Student: The target is a maltogenic amylase-like C-terminal domain-containing protein from Bacillales, and the site is a patch of strands and neighbouring loops in the latter half of its sequence.

Target: MFYYYKKLIELRKQNEIIVYGTYELILEDDEEIYAFTRTLGEDKVLVICNFTNNSPTFNLPKDIDFTSTELLISNYETKQNEDISKIVLKPYEARVYRLKK

Starting nanobody: EVQLVESGGGLVQAGGSLRLSCAASGFTVDDYRMTWYRQAPGKEREWVAAIAIDGSTDYADSVKGRFTISRDNSKNTVYLQMNSLKPEDTAVYYCNVLVQLTRTYYERYWGQGTQVTVSS

Co-folded model of the target and the binder:
């Protein structure tokens, strides 16, 4: 998890969306997954973290609308053609996506 | 070039059935999550159903038990079987896919839609 926090700090320094974007916590009732967005205009950053040694499934909220996305950071290798709307997270997996509306 | 073409819409009486098709080209339907949306006149576009890469399915509460999403990989086509149709199901139905263009970048594509009209 330390490596994940280091990556988030680096992303924050490099990206106006992280610094100035409007914060919103998602999956508020989930005890295993910490996920949130930051929104600045038409751009959004989605951060997904599994804080456990389990492999929970992240389901992207259906109200998050975007036309394209880019994976900015991942502490694991990702699969080709991965289903971004339904991700089985490995223990302590963290990902950051940029979403463009 | 990625293309999605919906068909199978039409006019049907309440309680009736329709099967919608989404023919895909430029990618293979079992490599991506495929999703159906609908939009009624004057309303926001509404998520309806999805089939994930592993074949698992998910449905909006309003259609659960009445609609079934499926795919036929040999025809590169996704289907939406709609049973027990209600006037509230009247909408233009769209299929949609988020396609990987590079190792880290995905882009969303939509079909042109097919009209479903359910009369009382």
């Amino acid at each position: 998890m330390f490596y994940y926090y280091k990556k988030l700090i680096e992303l924050r320094k490099q990206n106006e969306i992280i610094v100035y974007g409007t914060y919103e916590l998602i999956l508020e009732d989930d005890e295993e997954i910490y996920a949130f967005t930051r929104t600045l205009g038409e751009d959004k950053v989605l951060v997904i973290c599994n804080f456990t040694n389990n492999s929970p499934t992240f389901n992207l909220p259906k109200d998050i609308d975007f036309t394209s996305t880019e994976l900015l950071i991942s502490n694991y290798e990702t699969k080709q053609n991965e289903d971004i709307s339904k991700i089985v997270l490995k223990p302590y997996e963290a990902r950051v996506y940029r979403l463009k509306k | 070039e990625v293309q999605l073409v919906e068909s199978g819409g039409g006019l049907v009486q309440a309680g009736g059935s329709l099967r919608l098709s989404c023919a895909a080209s430029g990618f293979t339907v079992d490599d991506y999550r495929m999703t159906w949306y609908r939009q009624a006149p004057g309303k926001e576009r509404e998520w309806v159903a999805a089939i994930a890469i592993d074949g698992s399915t998910d449905y909006a509460d309003s259609v659960k038990g009445r609609f079934t999403i499926s795919r036929d990989n040999s025809k590169n086509t996704v289907y939406l079987q709609m049973n027990s149709l209600k006037p509230e199901d009247t909408a233009v139905y769209y299929c949609n896919v988020l396609v990987q263009l590079t190792r880290t970048y995905y882009e969303r594509y939509w079909g042109q839609g097919t009209q479903v009209t359910v009369s009382s």

How do they meet?

Tutor: All structures and binding effects here are computed predictions, with no experimental measurement behind them. With each chain numbered sequentially, binder CDR3 residues T104, Y106 and R108 pair backbone to backbone with target L71, T69 and T67. CDR1 meets target N81, D83 and S85, while framework W47 and CDR2's D58 meet target K62.

Student: What does the binder mutation Y106R do?

Tutor: It is predicted to diminish binding sharply. Besides its backbone pairing, Y106 rests against target T69 and I84 and hydrogen bonds to the E82 backbone. The mutant cannot be placed reliably, so what arginine does there is unknown.

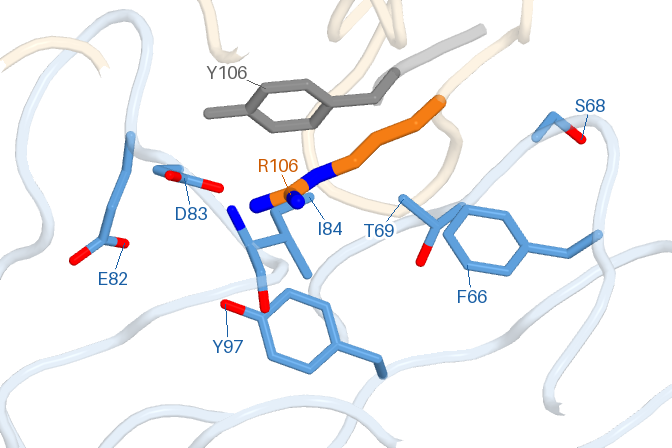
Y106R overlaid on the parent pose, with the old side chain gray, the new one orange and target residues, including T69, E82 and I84, blue. Here and below, any dashes link polar atoms that lie close in one sampled model; some don't hold up in repeat predictions, and the text doesn't count them.

Student: And D31H+T104K+Y105K?

Tutor: This mutant is predicted to bind far worse, with no dependable arrangement. D31 only grazes target N81, but T104 lies against target L71, and Y105 covers target S68, T69 and E70. Two adjacent lysines may suit that strand poorly, though no mutation is isolated.

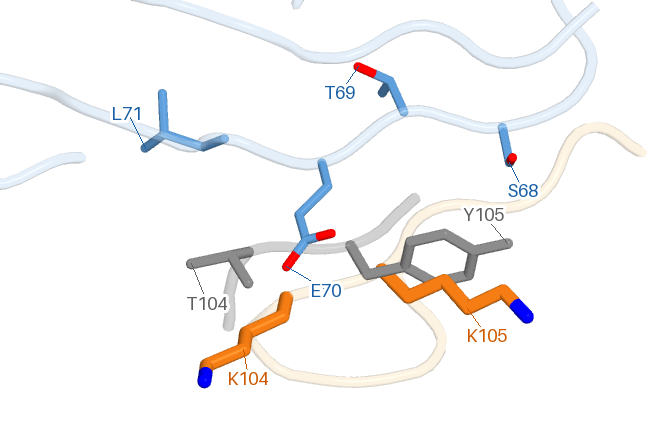
T104K+Y105K overlaid on the parent pose beside target S68 to L71.

Student: How about R33T+L98H+T104N?

Tutor: It is expected to hurt badly. It removes R33's salt bridge to target D83 and puts a more polar residue where CDR3's L98 touches hydrophobic target F66 and I84. Either might matter, as might T104N, but the new contacts are uncertain.

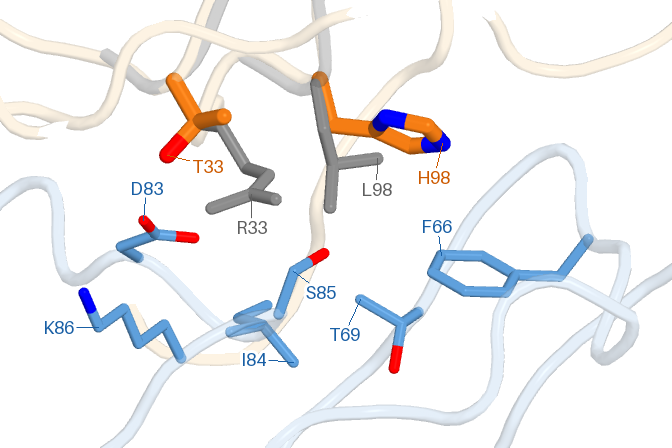
R33T+L98H superimposed on the parent pose near target F66, D83, I84 and S85.

Student: What happens with S56K+D58Y+Y105D?

Tutor: Affinity is expected to be greatly reduced, and no clear binding mode emerges. CDR2's S56 hardly reaches target K86. Likelier causes are losing D58's salt bridge to target K62, or replacing the Y105 ring with a negative charge beside target E70.

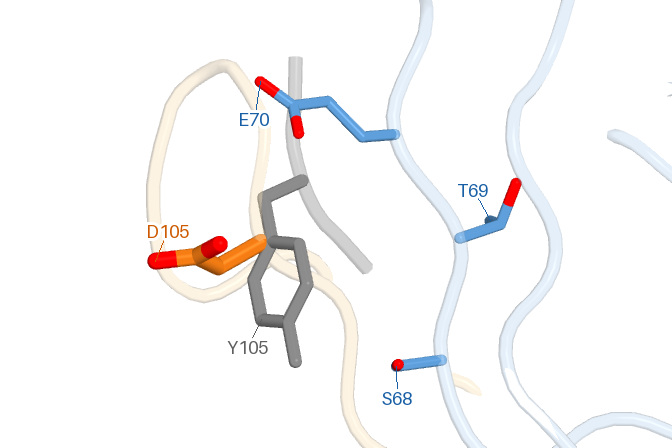
Y105D laid onto the parent pose beside target S68, T69 and E70.

Student: And Y106E?

Tutor: Predicted binding is about unchanged, so the parent sequence stays. Glutamate keeps the backbone pairing with target T69 and adds a hydrogen bond to it, while giving up tyrosine's packing and its bond to target E82. Binder R33 and Q100 also gain contacts. The ring therefore seems dispensable.

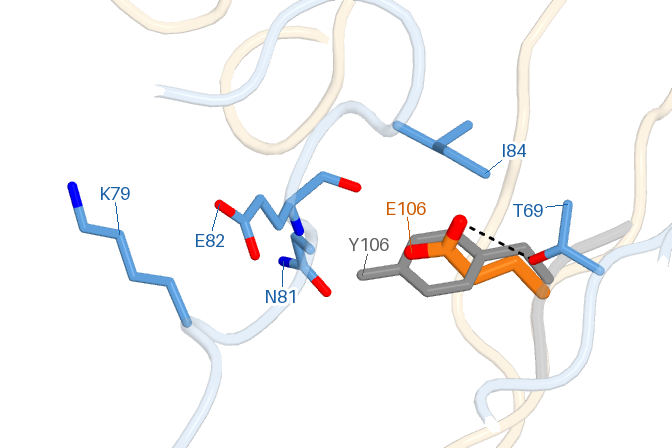
Y106E with target T69, E82 and I84.

Student: What about Y32L+Y105F+Y106V?

Tutor: Together they are predicted to diminish binding severely. Each removes a hydroxyl from a tyrosine that hydrogen bonds to the target, at N81, S68 and E82 respectively. Without a trustworthy structure or separate mutants, the blame cannot be divided.

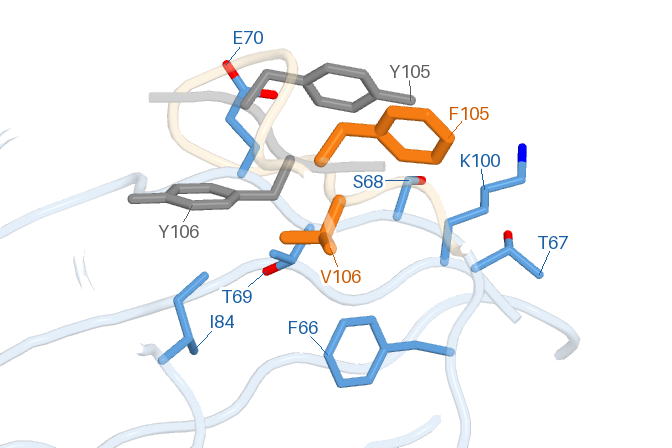
Y105F+Y106V overlaid on the parent pose near target S68, T69, E70 and I84.

Student: How does D31F+R33Q+R108H fare?

Tutor: It is predicted to bind much worse, and its placement is doubtful. Glutamine cannot keep R33's salt bridge to target D83, and histidine may be too short to replace R108's hydrogen bond to the target F66 backbone. D31F could contribute too.

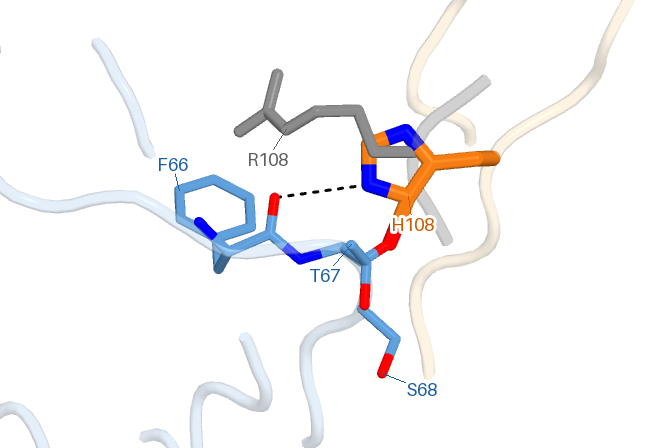
R108H with target F66, T67 and S68.

Student: And I53L+Y106W+R108L?

Tutor: These are expected to reduce affinity steeply. CDR2's I53 only brushes target N81. Tryptophan may crowd the space by target T69 and I84, and leucine lacks arginine's hydrogen bonding side chain, but there is no reliable complex to confirm either idea.

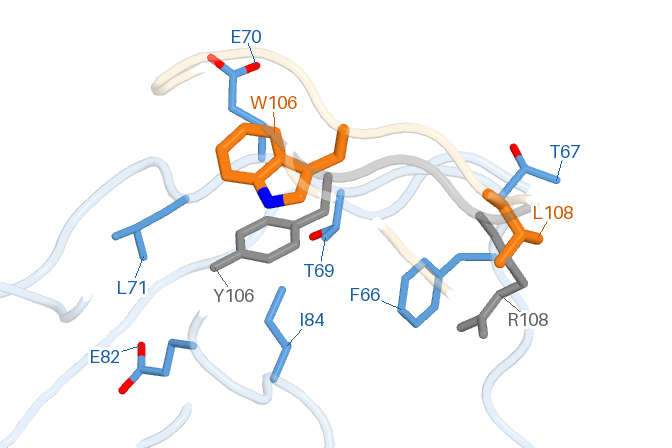
Y106W+R108L superimposed on the parent pose near target F66, T67, T69 and I84.

Student: What comes of L98W+T104I+Y106S?

Tutor: The combination is expected to hurt greatly, leaving the new contacts unresolved. Tryptophan might be too large for L98's place against target F66 and I84, but two residues that pair with the target strand change along with it.

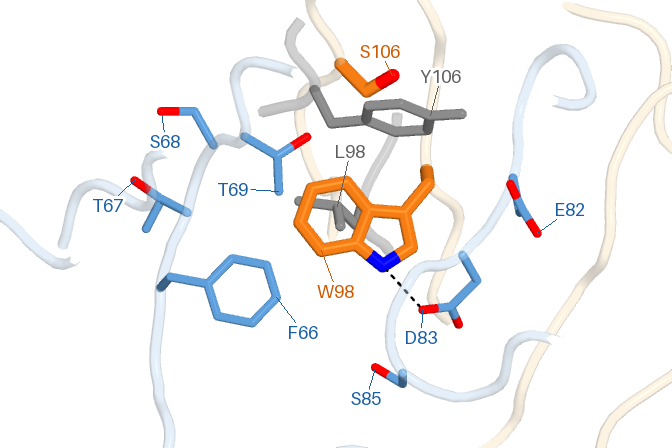
L98W+Y106S with target F66 to T69, E82 and D83.

Student: And S56Q+Y105F+Y106T?

Tutor: This is predicted to boost binding, and it becomes the parent sequence. T106 keeps the backbone pairing and adds a hydrogen bond to target T69. F105 loses the bond to target S68 but retains the ring packing, and Q56 still scarcely meets target K86. Binder D31 and Q100 gain contacts with target N81, while L98 leaves target I84. A smaller residue at 106 may let the loops settle differently, though the credit is shared.

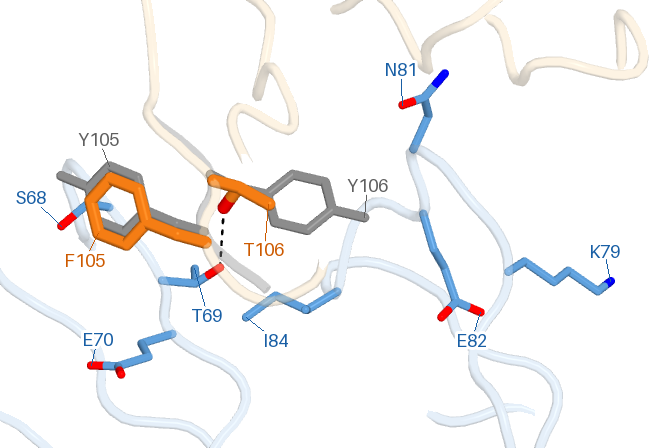
Y105F+Y106T with target S68, T69, E70 and N81.

Student: What does T106S do from there?

Tutor: It is expected to enhance affinity, and it is carried forward. Serine preserves the backbone bond to target T69, while threonine's extra hydrogen bond and F105's contact with that residue disappear. Those losses do not explain the gain.

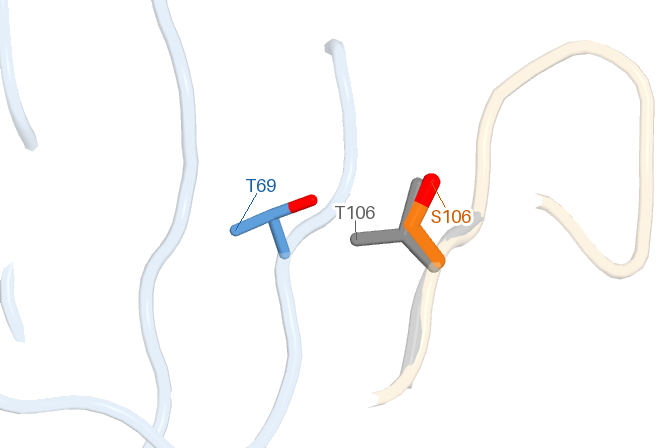
T106S beside target T69.

Student: How about Y32R?

Tutor: The mutant is predicted to bind worse. Like tyrosine, arginine touches and hydrogen bonds to target N81, but binder D31 loses its backbone bond there. New bonds from binder R33 and Q56 to target S85 and K86 apparently do not compensate. The rigid ring may position CDR1 better.

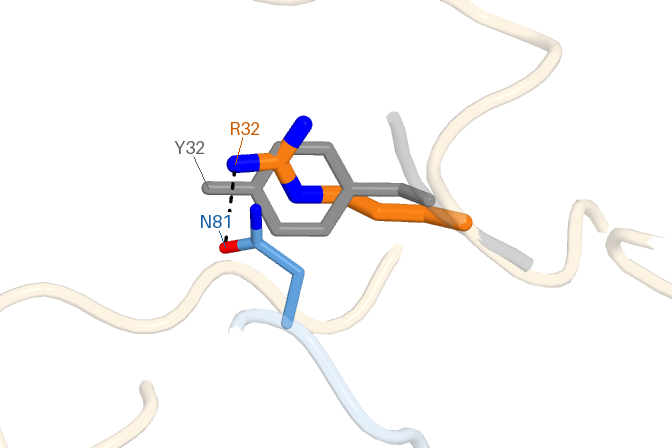
Y32R beside target N81.

Student: And S106R?

Tutor: It is predicted to diminish binding drastically. Serine pairs with the target T69 backbone, whereas arginine again yields no credible placement. Since tyrosine and glutamate are tolerated here, size alone seems insufficient as a reason, and positive charge may contribute.

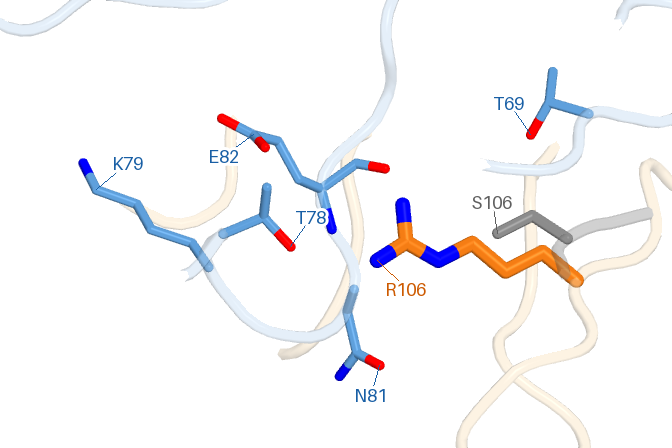
S106R laid onto the parent pose near target T69, K79, N81 and E82.

Student: What about Y32L+L98A+S106P?

Tutor: Far worse binding is predicted, with no settled geometry. Proline has no backbone NH and could disrupt pairing with target T69. The other mutations shrink side chains that touch target N81, F66 and D83, so proline may not act alone.

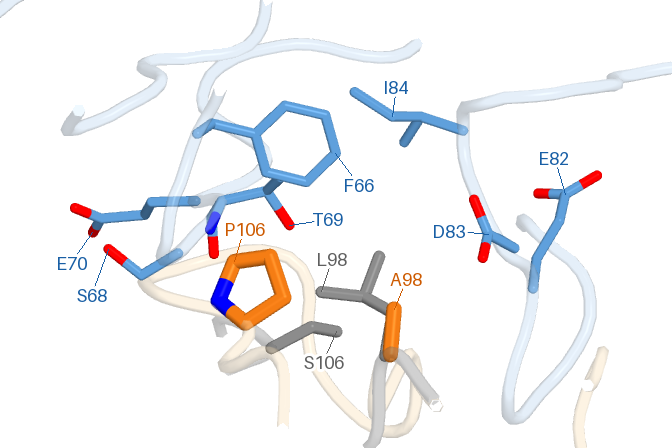
L98A+S106P overlaid on the parent pose near target F66, T69 and D83.

Student: And L98F by itself?

Tutor: It is expected to reduce affinity markedly. Leucine sits against target F66 and D83. Phenylalanine keeps F66 but trades D83 for target T67, S68 and T69. Its bulk may intrude on the strand that CDR3 pairs with, so touching more residues need not help.

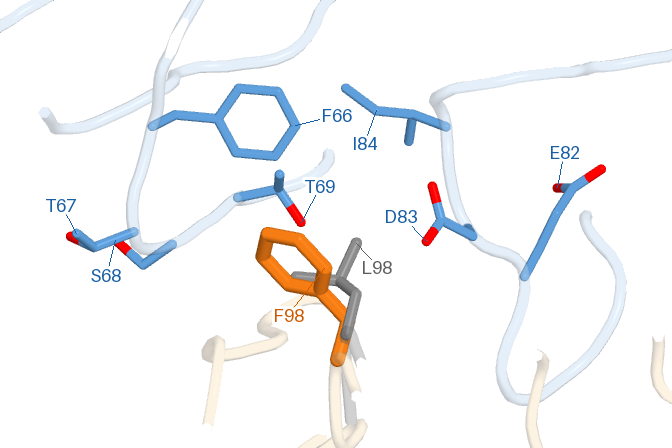
L98F with target F66 to T69 and D83.

Student: How does T104K+F105T+S106T do?

Tutor: It is expected to hurt a great deal. Backbone pairing survives, and T106 adds hydrogen bonds to target T69. However, K104 loses the packing against target L71, and T105 touches target E70 instead of S68. That suggests the side chains at 104 and 105 matter, although S106T also reverses a favorable step.

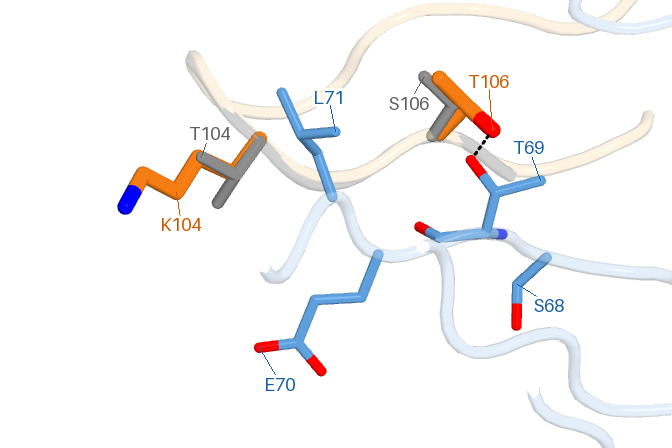
T104K+S106T along target S68 to L71.

Student: What happens with L98S?

Tutor: It is predicted to leave binding much the same, so leucine stays. Serine makes only faint contact with target F66 and D83, while binder R108 gains a salt bridge to target D65 that may offset the loss. This position seems to accept shrinking more readily than added bulk.

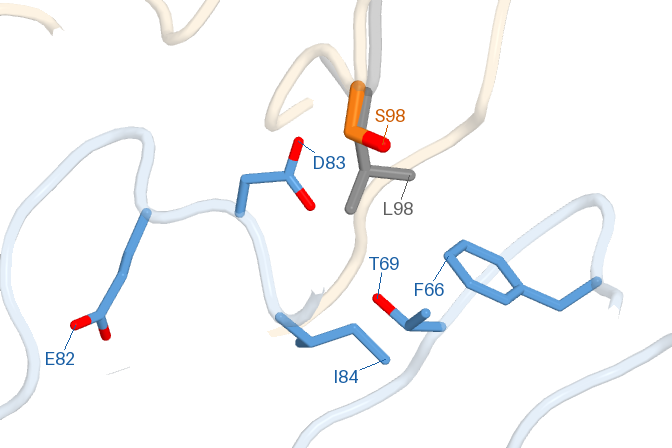
L98S with target F66, D83 and I84.

Student: And T28S+F105Y+R108K?

Tutor: This mutant is predicted to bind better and becomes the parent sequence. The restored Y105 lies against target E70 as well as S68. K108 gives up arginine's hydrogen bond to the target F66 backbone, yet still rests on target F66 and T67 and pairs with T67. CDR1 position 28 has no lasting target contact either way. The broader ring contact might help, but no single mutation can claim the gain.

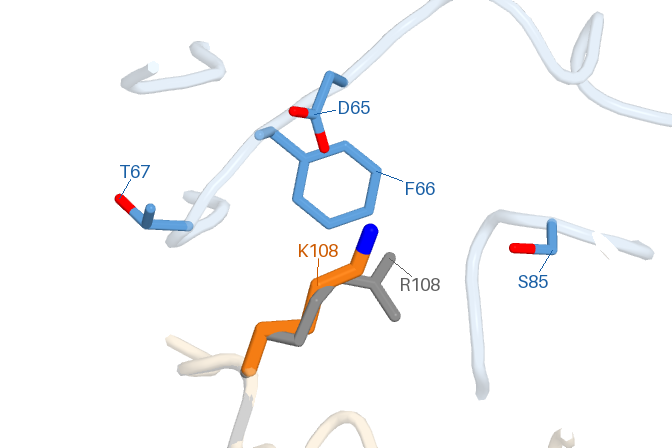
R108K with target D65, F66 and T67.

Student: What does Y32S do?

Tutor: It is predicted to diminish binding strongly. Serine loses tyrosine's hydrogen bond and packing with target N81. Binder D31 also loses its bond to N81, and L98 parts from target D83. Although binder R33 gains a salt bridge to D83 and Q56 bonds to target K86, the hold on N81 appears more valuable.

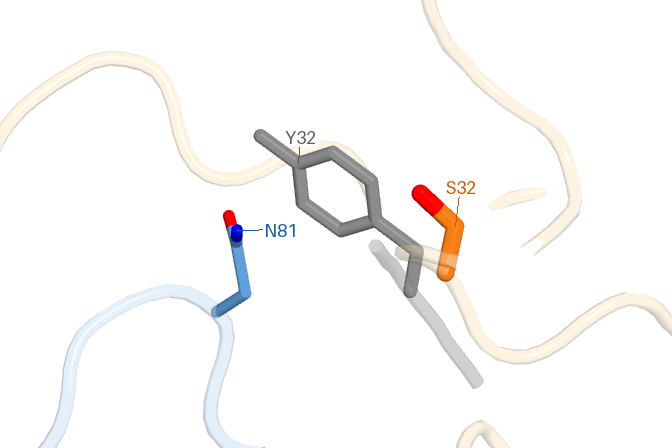
Y32S beside target N81.

Student: Which design comes out best overall?

Tutor: The one carrying T28S+S56Q+Y106S+R108K relative to the start. It is predicted to bind far better than the starting nanobody, with a confidently modelled interface.

Final sequence: EVQLVESGGGLVQAGGSLRLSCAASGFSVDDYRMTWYRQAPGKEREWVAAIAIDGQTDYADSVKGRFTISRDNSKNTVYLQMNSLKPEDTAVYYCNVLVQLTRTYSEKYWGQGTQVTVSS

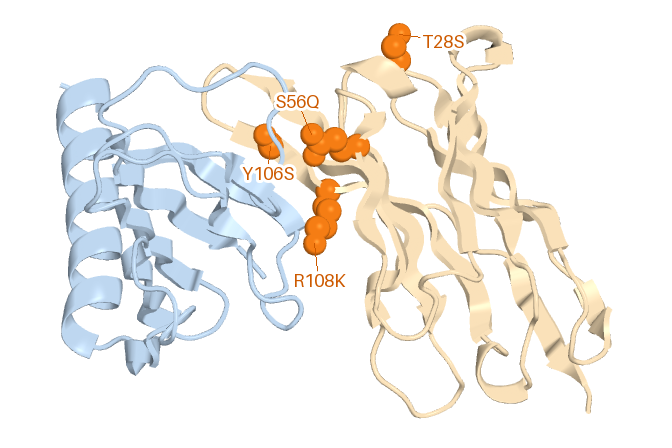
The whole final complex, with the target pale blue, the binder pale orange and side chains that differ from the start as orange spheres.

Student: So what does this target want from a binder?

Tutor: The predictions favor a CDR3 whose positions 104, 106 and 108 pair with the backbone of target L71, T69 and T67. Along that stretch, they favor threonine at 104 against target L71, an aromatic ring at 105 over target S68 and E70, a small polar residue at 106, preferably serine, and lysine or arginine at 108 against target F66 and T67.

They also favor tyrosine at binder position 32 holding target N81, supported by binder D31, I53 and Q100. Binder R33 against target D83 and K86, and W47 against target K62, complete the interface, though neither is changed alone. Binder position 98 accepts leucine or serine.

The clearest things to avoid in the binder are arginine at 106, a bulky ring at 98 and replacing Y32. Lysine at 104, nonaromatic residues at 105 and proline at 106 also look unfavorable, but that evidence comes only from combined mutations.